# Tuning an antibody Fv against an actinomycete N-acetyltransferase domain protein

Target, an N-acetyltransferase domain-containing protein from Actinomycetes: MTDAAEQHRYEGRVDGQLAAIAEYIATPDLVVFTHTEVLPGHEGRGIASQLVHQALDDVRRQGSKVLPLCPFVAGWMQRHSEGYGDLEYRSRTTITASTG

Starting Fv: VH: QVQLQESGPGLVKPSETLSLTCTVSGGSSSSISIFWGWIRQPPGKGLEWIGSINHSGDTNYNPSLKSRVTISVDTSKNQFSLKMNSMTAADTAVYYCARLTLFIDEEPETDVYIAPDYWGQGTLVTVSS VL: QSALTQPPSVSGAPGQRVAISCTGSSANIGDENVVHWYQQLPRTAPKLLIYGDSNRASGVPDRFSGSQSGTSASLVITGLQPEDEADYFCQSADDSLNATVFGTGTKVTVL

Predicted complex (target, then binder):
Amino acid sequence: MTDAAEQHRYEGRVDGQLAAIAEYIATPDLVVFTHTEVLPGHEGRGIASQLVHQALDDVRRQGSKVLPLCPFVAGWMQRHSEGYGDLEYRSRTTITASTG
Amino acid sequence: QVQLQESGPGLVKPSETLSLTCTVSGGSSSSISIFWGWIRQPPGKGLEWIGSINHSGDTNYNPSLKSRVTISVDTSKNQFSLKMNSMTAADTAVYYCARLTLFIDEEPETDVYIAPDYWGQGTLVTVSS
Amino acid sequence: QSALTQPPSVSGAPGQRVAISCTGSSANIGDENVVHWYQQLPRTAPKLLIYGDSNRASGVPDRFSGSQSGTSASLVITGLQPEDEADYFCQSADDSLNATVFGTGTKVTVL
Repeated sequence: MTDAAEQHRYEGRVDGQLAAIAEYIATPDLVVFTHTEVLPGHEGRGIASQLVHQALDDVRRQGSKVLPLCPFVAGWMQRHSEGYGDLEYRSRTTITASTG
Repeated sequence: QVQLQESGPGLVKPSETLSLTCTVSGGSSSSISIFWGWIRQPPGKGLEWIGSINHSGDTNYNPSLKSRVTISVDTSKNQFSLKMNSMTAADTAVYYCARLTLFIDEEPETDVYIAPDYWGQGTLVTVSS
Repeated sequence: QSALTQPPSVSGAPGQRVAISCTGSSANIGDENVVHWYQQLPRTAPKLLIYGDSNRASGVPDRFSGSQSGTSASLVITGLQPEDEADYFCQSADDSLNATVFGTGTKVTVL
């Protein structure tokens, strides 16, 4: 896992090839995850889940919180709420999607 | 900079389906995933939120309209669209598309706001027999 | 509840101060939701004016200010100018509807 700050994303590589990305907006105390993608040829190997795990650990080391606007990151954090629920930013101002 | 333009028919018959497209041009929509929205305004009246969609396809609909609204996105064409079934005279309005912008305010504590910052010029849709 | 309540109109002479109220409920403004404000000039699309209760959007003069308290919000225009004649709308989230709601709108007339 690499934090490519110039591209505003965490990058996951397999054998030197870019395999997954997690895009973000960073502030001094908050990281907003906006998009997660597995690149062609790397699907079905859990690469995005590993990338998100490592990215969230890096955010924790920074002392920042996470706002998961990306559904993949949000779902990952919900499934791992015991260890990562304290990392989630609780915004009172975000307009939420209808849960329908 | 960023420009939005609504397109579609200005006249729709009662009970038929409205189909509108919003084309986004100009400005770099950099890596930020942002909500896109539809808002309407009956002539001489206030604003009503219809719904929104994000880059990932997650939708949010006004519950009073949800049963007859579908919003979709086509990122390859920089477009998003609105379909509204079962149109009636009460649906006559100017329809606006909008880009929702993520604002981050860090003082006194970090707050995140989402608001329609870029609006199309609007298109009048009249429902008439 | 779908709409936030605003006075239908307010008026003032050039240079004066006008205030526009936006009255909500415990389900929207009173449930810690912020208020955004929009200006709509005649025959144009709305334009974001104030976001997050009190932050001015880019290019908005500092004679426009916003505030929020309890279940209500207020937009204040000081030094009123002829170009401020427009419709003004507030917006917030409504947690009971799980939706965005707009205010009923206020026409500002410059005398």

The site combines strand residues (I25, T27, L30, L67), the loop at D29 and a C-terminal loop running from Y89 to T99. At the start, CDR-H3 makes most of the contacts, while VH I32 rests on I25, VH N60 on A97 and S98, and VL V34 on T93.

Antibody residues always carry VH or VL and are numbered sequentially along each chain; unprefixed residues belong to the target. All structures and binding outcomes here are computed predictions, not assay measurements. Each round is compared with the current lead, initially the starting Fv.

## CDR-H3 and its neighbours along D29 and Y89–T93

Round 1 tries VH S33->I + VH Y113->W + VL N98->P, and predicted affinity is about unchanged. VH I33 finds no steady partner, VH W113 only grazes R92 and T93, and VL P98 gives up a faint contact with A97–T99. The starting Fv stays.

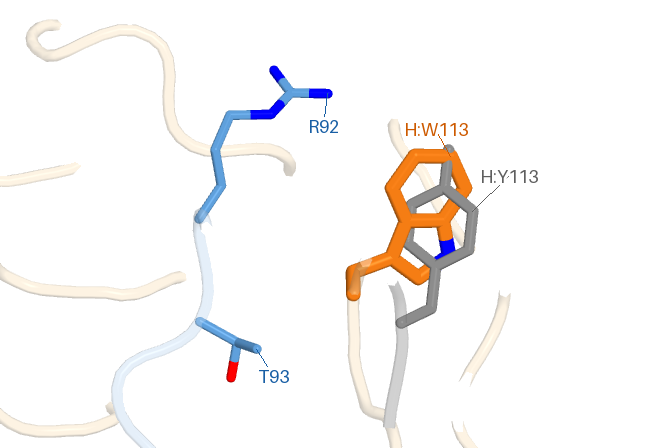
VH Y113->W beside R92 and T93, with the old side chain gray, the new one orange and target residues blue. In every panel, a dashed line is a polar contact in that particular model; the description keeps to bonds found in a majority of the models.

In round 2, VH L102->I + VH T110->D + VL Q91->E has a neutral predicted effect and is dropped. VH D110 hydrogen-bonds to T27 and the D29 backbone, but loses the backbone bond to Y89 and brings its negative charge close to D29. VL E91 gains a hydrogen bond to T94, while VH I102 slips away from I25 and V32. Gains and costs may cancel.

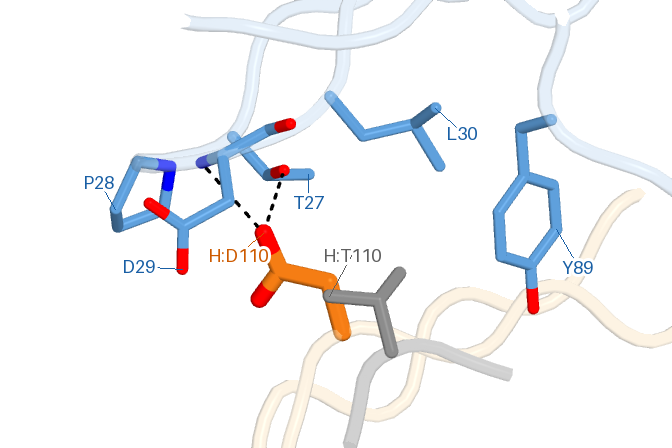
VH T110->D with T27, D29, L30 and Y89.

Round 3 is VH Y61->D + VH D111->G + VH V112->N. Predicted affinity falls, and the complex cannot be placed reliably. VH V112 had leaned on L67, a hydrophobic neighbour that may suit asparagine poorly, and glycine could loosen the loop. Neither explanation is tested alone.

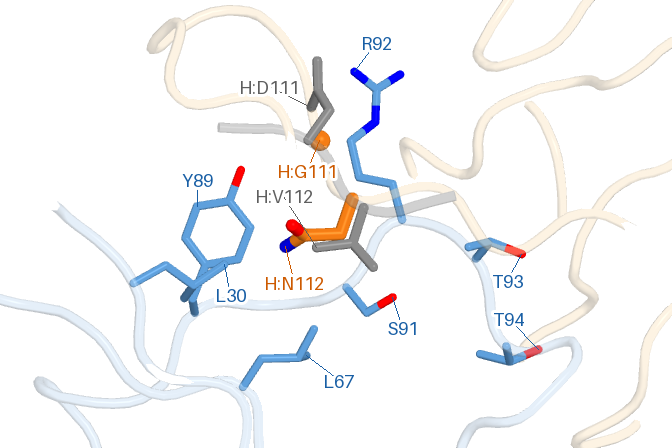
VH V112->N and VH D111->G near L67 and Y89–T94.

With VH I32->L + VH T110->I + VL V34->A in round 4, predicted affinity rises. VH L32 reaches H8 as well as I25. VH I110 trades a hydrogen bond to D29 for packing against D29 and Y89, keeping its L30 contact and backbone bond to Y89. VL A34 pairs backbone to backbone with R92, where valine had rested on T93, perhaps because a smaller side chain lets the chains approach.

Elsewhere, VH S56 bonds to E23, VH E106 bonds to T27, and VL D31 forms a salt bridge with R90. The mutations share the credit, and this becomes the current lead.

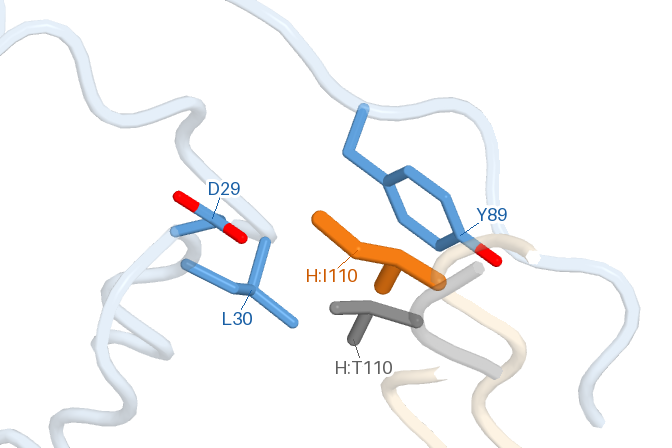
VH T110->I among D29, L30 and Y89.

Round 5, VH F35->Y + VL N33->Y, leaves predicted affinity level and is not kept. Like the residues they replace, the tyrosines only brush L69 and the R90–T93 stretch, respectively. VH Y113 gains a bond to R92 but the VL D95 salt bridge to R90 disappears, part of a reshuffle with no apparent net benefit.

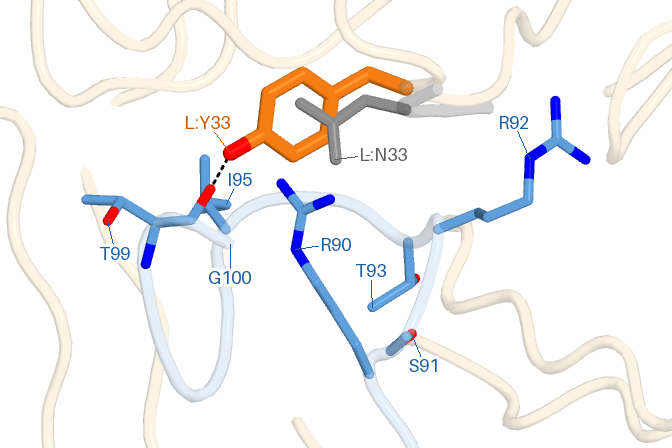
VL N33->Y beside R90–T93.

For round 6, VH E106->V + VH I110->A + VH D111->Y, the predicted effect is negative, with no dependable binding mode. Valine cannot make the side-chain hydrogen bond from VH E106 to T27, and alanine offers L30 and Y89 less surface. Either could matter, as could the bulk of VH Y111.

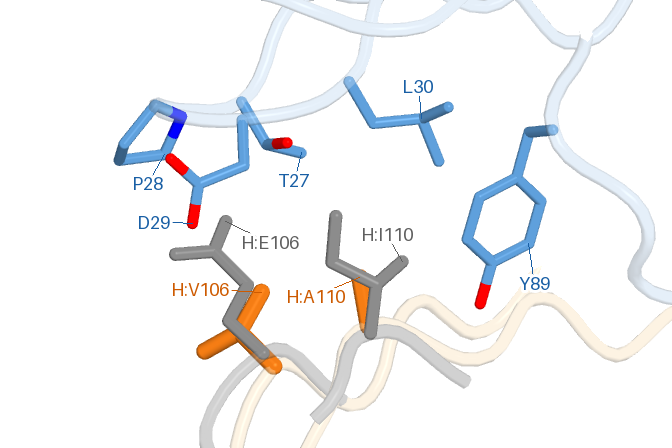
VH I110->A and VH E106->V near T27–L30 and Y89.

## The heavy-chain loops around I25, H35 and L69

Round 7 tests VH S56->N + VH L102->K, and predicted affinity falls sharply, leaving the placement uncertain. VH S56 had bonded to E23 and lain against H35, where asparagine may be too large. VH L102 sat near I25, V32 and L69, a greasy patch with little to offer a charged lysine.

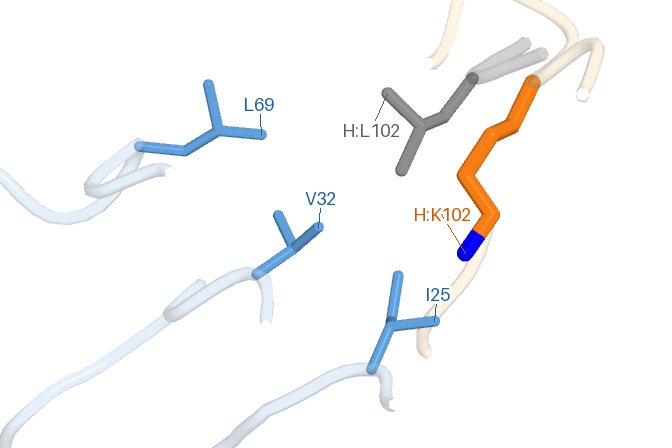
VH L102->K laid onto the earlier design's pose, with I25, V32 and L69.

The predicted effect of round 8, VH D58->A + VH I110->F, is strongly negative. No trustworthy arrangement emerges. Alanine removes the VH D58 carboxylate that bonded to H35, and a phenyl ring may not fit where isoleucine sat between L30 and Y89.

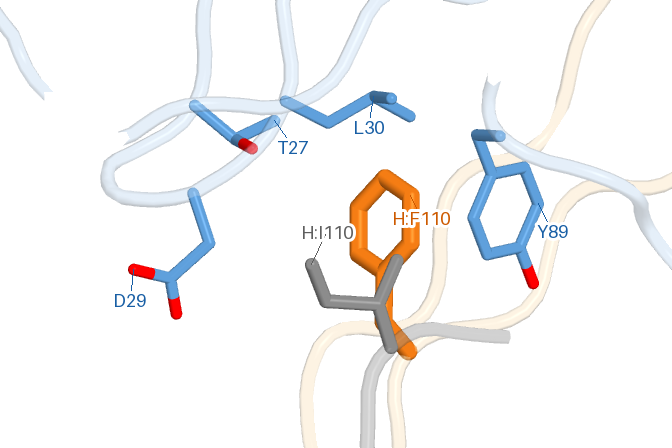
VH I110->F with T27, D29, L30 and Y89.

Round 9 brings VH Y61->R + VH Y113->R, with little change in predicted affinity. VH R61 is as detached as the tyrosine was, and VH R113 merely skims T93. Some packing appears elsewhere, at L30 and I95, but the current lead stands.

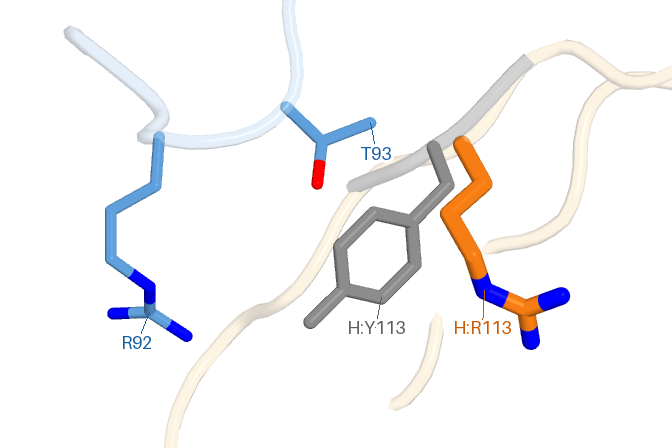
VH Y113->R next to R92 and T93.

In round 10, VH S33->Y + VH N60->Y has a positive predicted effect. Both original residues made only glancing contact. Now VH Y33 lies against I25, while VH Y60 covers T96 and A97 and hydrogen-bonds to the L69 backbone. VH F35 also settles onto L69. Tyrosine's reach, with a ring for packing and a hydroxyl for bonding, plausibly bridges gaps the short residues left open. Both are carried forward.

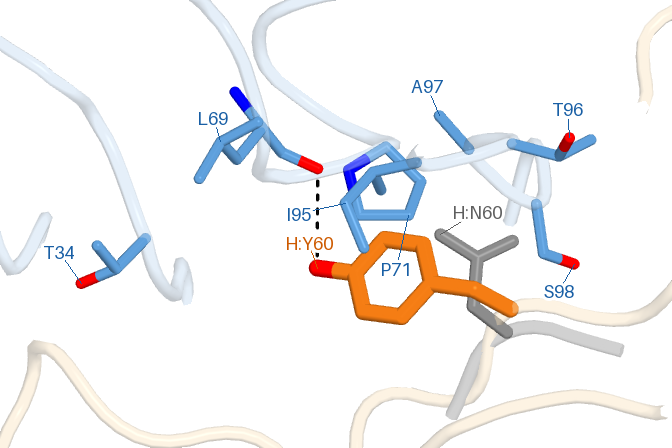
VH N60->Y with L69, P71 and I95–S98.

## The C-terminal loop and the surrounding rim

Round 11, VL Q91->Y + VL T100->H, makes no real difference to predicted affinity and is set aside. VL Y91 stays out of contact, whereas VL H100 meets I95. New backbone bonds form along the C-terminal loop, but VH F35, VH Y60 and VH I114 lose contacts with L69, which may offset them.

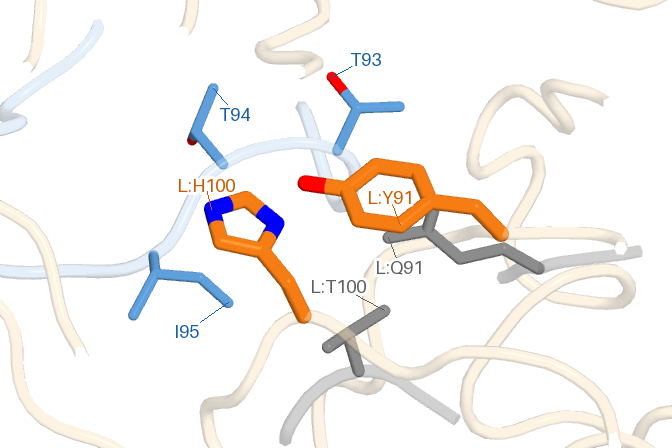
VL T100->H and VL Q91->Y near T93, T94 and I95.

Round 12 combines VH Y33->A + VH D111->E + VL A34->N, and predicted affinity falls. VH A33 no longer reaches I25, VH L32 leaves H8, and VL N34 loses the backbone pairing with R92. VH E111 remains peripheral. The lost contacts probably outweigh a new bond from VH H55 to E23.

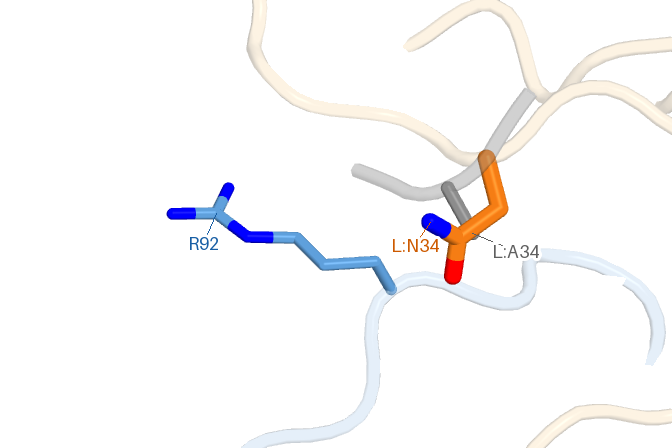
VL A34->N beside R92.

Round 13 makes VH S56->A + VH V112->A. Predicted affinity rises, giving a new current lead. VH A56 keeps the H35 contact; the serine was no longer bonding to E23, and VH H55 now does. VH A112 gives up L67 but stays against Y89, adding a backbone bond to S91 alongside the one to Y89. VH L102 also closes onto V32. Smaller side chains may allow a snugger fit, though neither is tested separately.

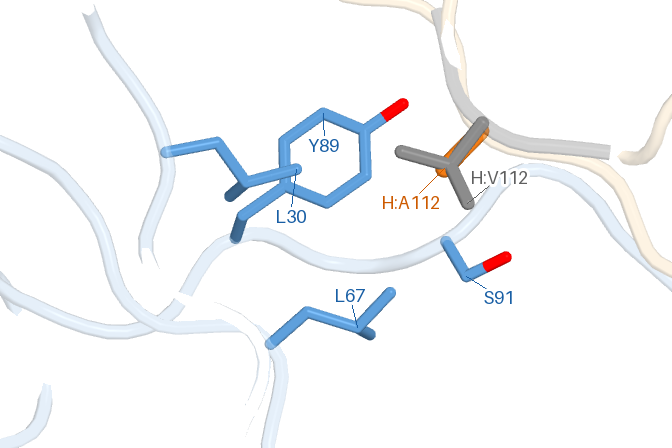
VH V112->A with L30, L67, Y89 and S91.

With round 14, VH D111->T + VH P116->R, the predicted effect is strongly negative and the binding geometry is unresolved. In the current lead, VH D111 forms a salt bridge with R92, which threonine cannot make. Arginine also replaces a rigid, nonpolar proline resting on I95.

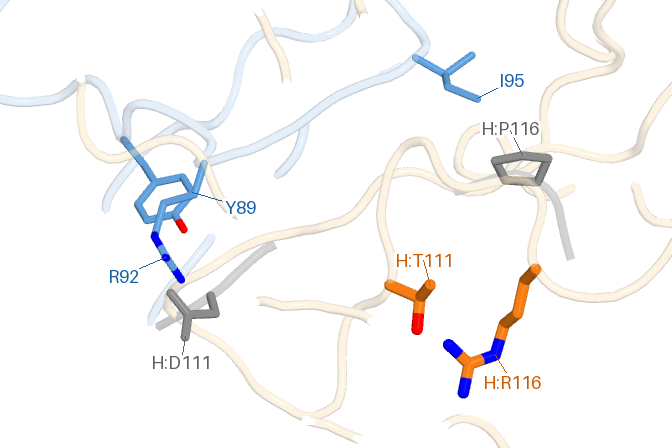
VH P116->R and VH D111->T laid onto the earlier design's pose, with Y89, R92 and I95.

Round 15 is VH N54->K + VH P116->W, and predicted affinity falls steeply. VH K54 loses the hydrogen bond to the T34 backbone, and VH W116 fails to hold I95. The Fv shifts, moving VH Y33 from I25 to T34 and L69, and VH F35 from L69 to A97. Both replacements for VH P116 accompany large predicted losses, suggesting the proline matters, but each comes with another mutation.

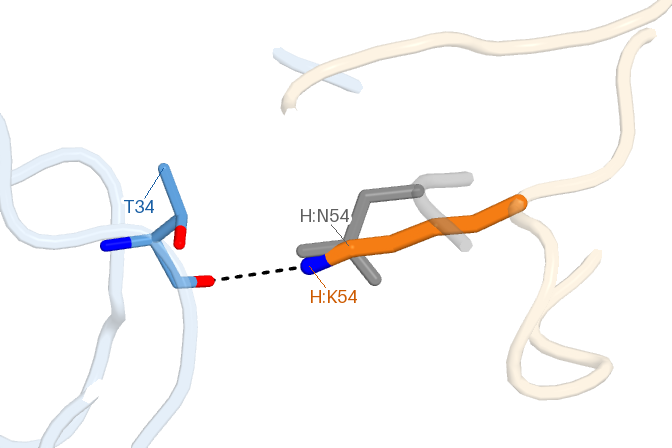
VH N54->K beside T34.

In round 16, VH I110->S + VL D31->I leaves predicted affinity essentially steady and is not adopted. VH S110 swaps its Y89 contacts for hydrogen bonds to T27 and D29. VL I31 loses the salt bridge to R90 but retains the backbone bond. The new polar contacts may compensate, so VH position 110 apparently need not be hydrophobic.

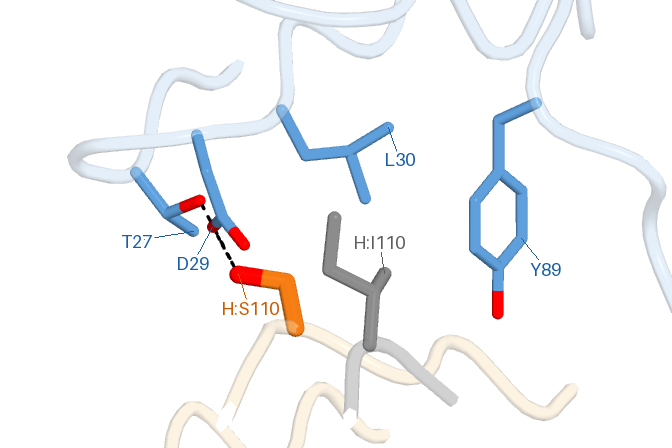
VH I110->S with T27, D29, L30 and Y89.

## What this target wants from a binder

The best design is the one from round 13, carrying VH I32->L + VH S33->Y + VH S56->A + VH N60->Y + VH T110->I + VH V112->A + VL V34->A. Its predicted affinity is far above the start, with moderate confidence in the modelled interface.

Final Fv: VH: QVQLQESGPGLVKPSETLSLTCTVSGGSSSSLYIFWGWIRQPPGKGLEWIGSINHAGDTYYNPSLKSRVTISVDTSKNQFSLKMNSMTAADTAVYYCARLTLFIDEEPEIDAYIAPDYWGQGTLVTVSS VL: QSALTQPPSVSGAPGQRVAISCTGSSANIGDENAVHWYQQLPRTAPKLLIYGDSNRASGVPDRFSGSQSGTSASLVITGLQPEDEADYFCQSADDSLNATVFGTGTKVTVL

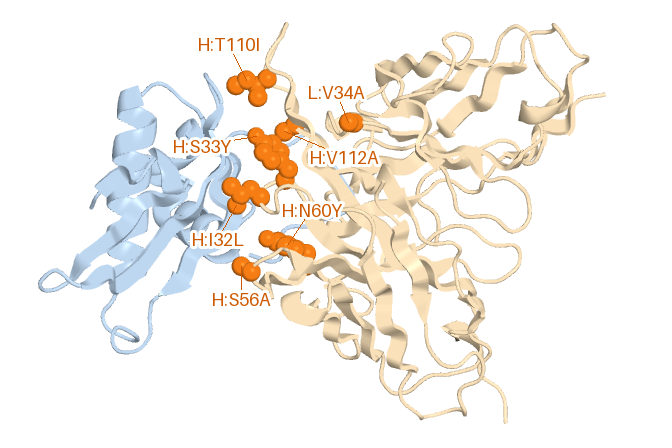
The final complex, with the target pale blue, the binder pale orange and side chains that differ from the start as orange spheres.

Because mutations come in groups, the lessons for individual positions are inferences. The predictions favor covering the target's hydrophobic residues: VH L32 and VH Y33 on I25, VH L102 on V32, VH F35 and VH Y60 around L69, and VH P116 on I95. They favor alanine at VH 56 against H35, and at VH 112 and VL 34, where the antibody backbone bonds to the Y89–R92 stretch. VH 110 suits isoleucine, though short polar residues that bond near D29 also work in the models.

The polar contacts to preserve are VH N54 to T34, VH D58 to H35 and VH E106 to T27. Acidic residues, including VH D111, complement R92 and R90, although the VL D31 salt bridge looks dispensable.

The predictions argue against lysine at VH 54 or VH 102, asparagine at the alanine positions, a ring at VH 110, and replacing VH D111 or VH P116. The substitutions tried at VH 113 and VL 91 offer little predicted gain.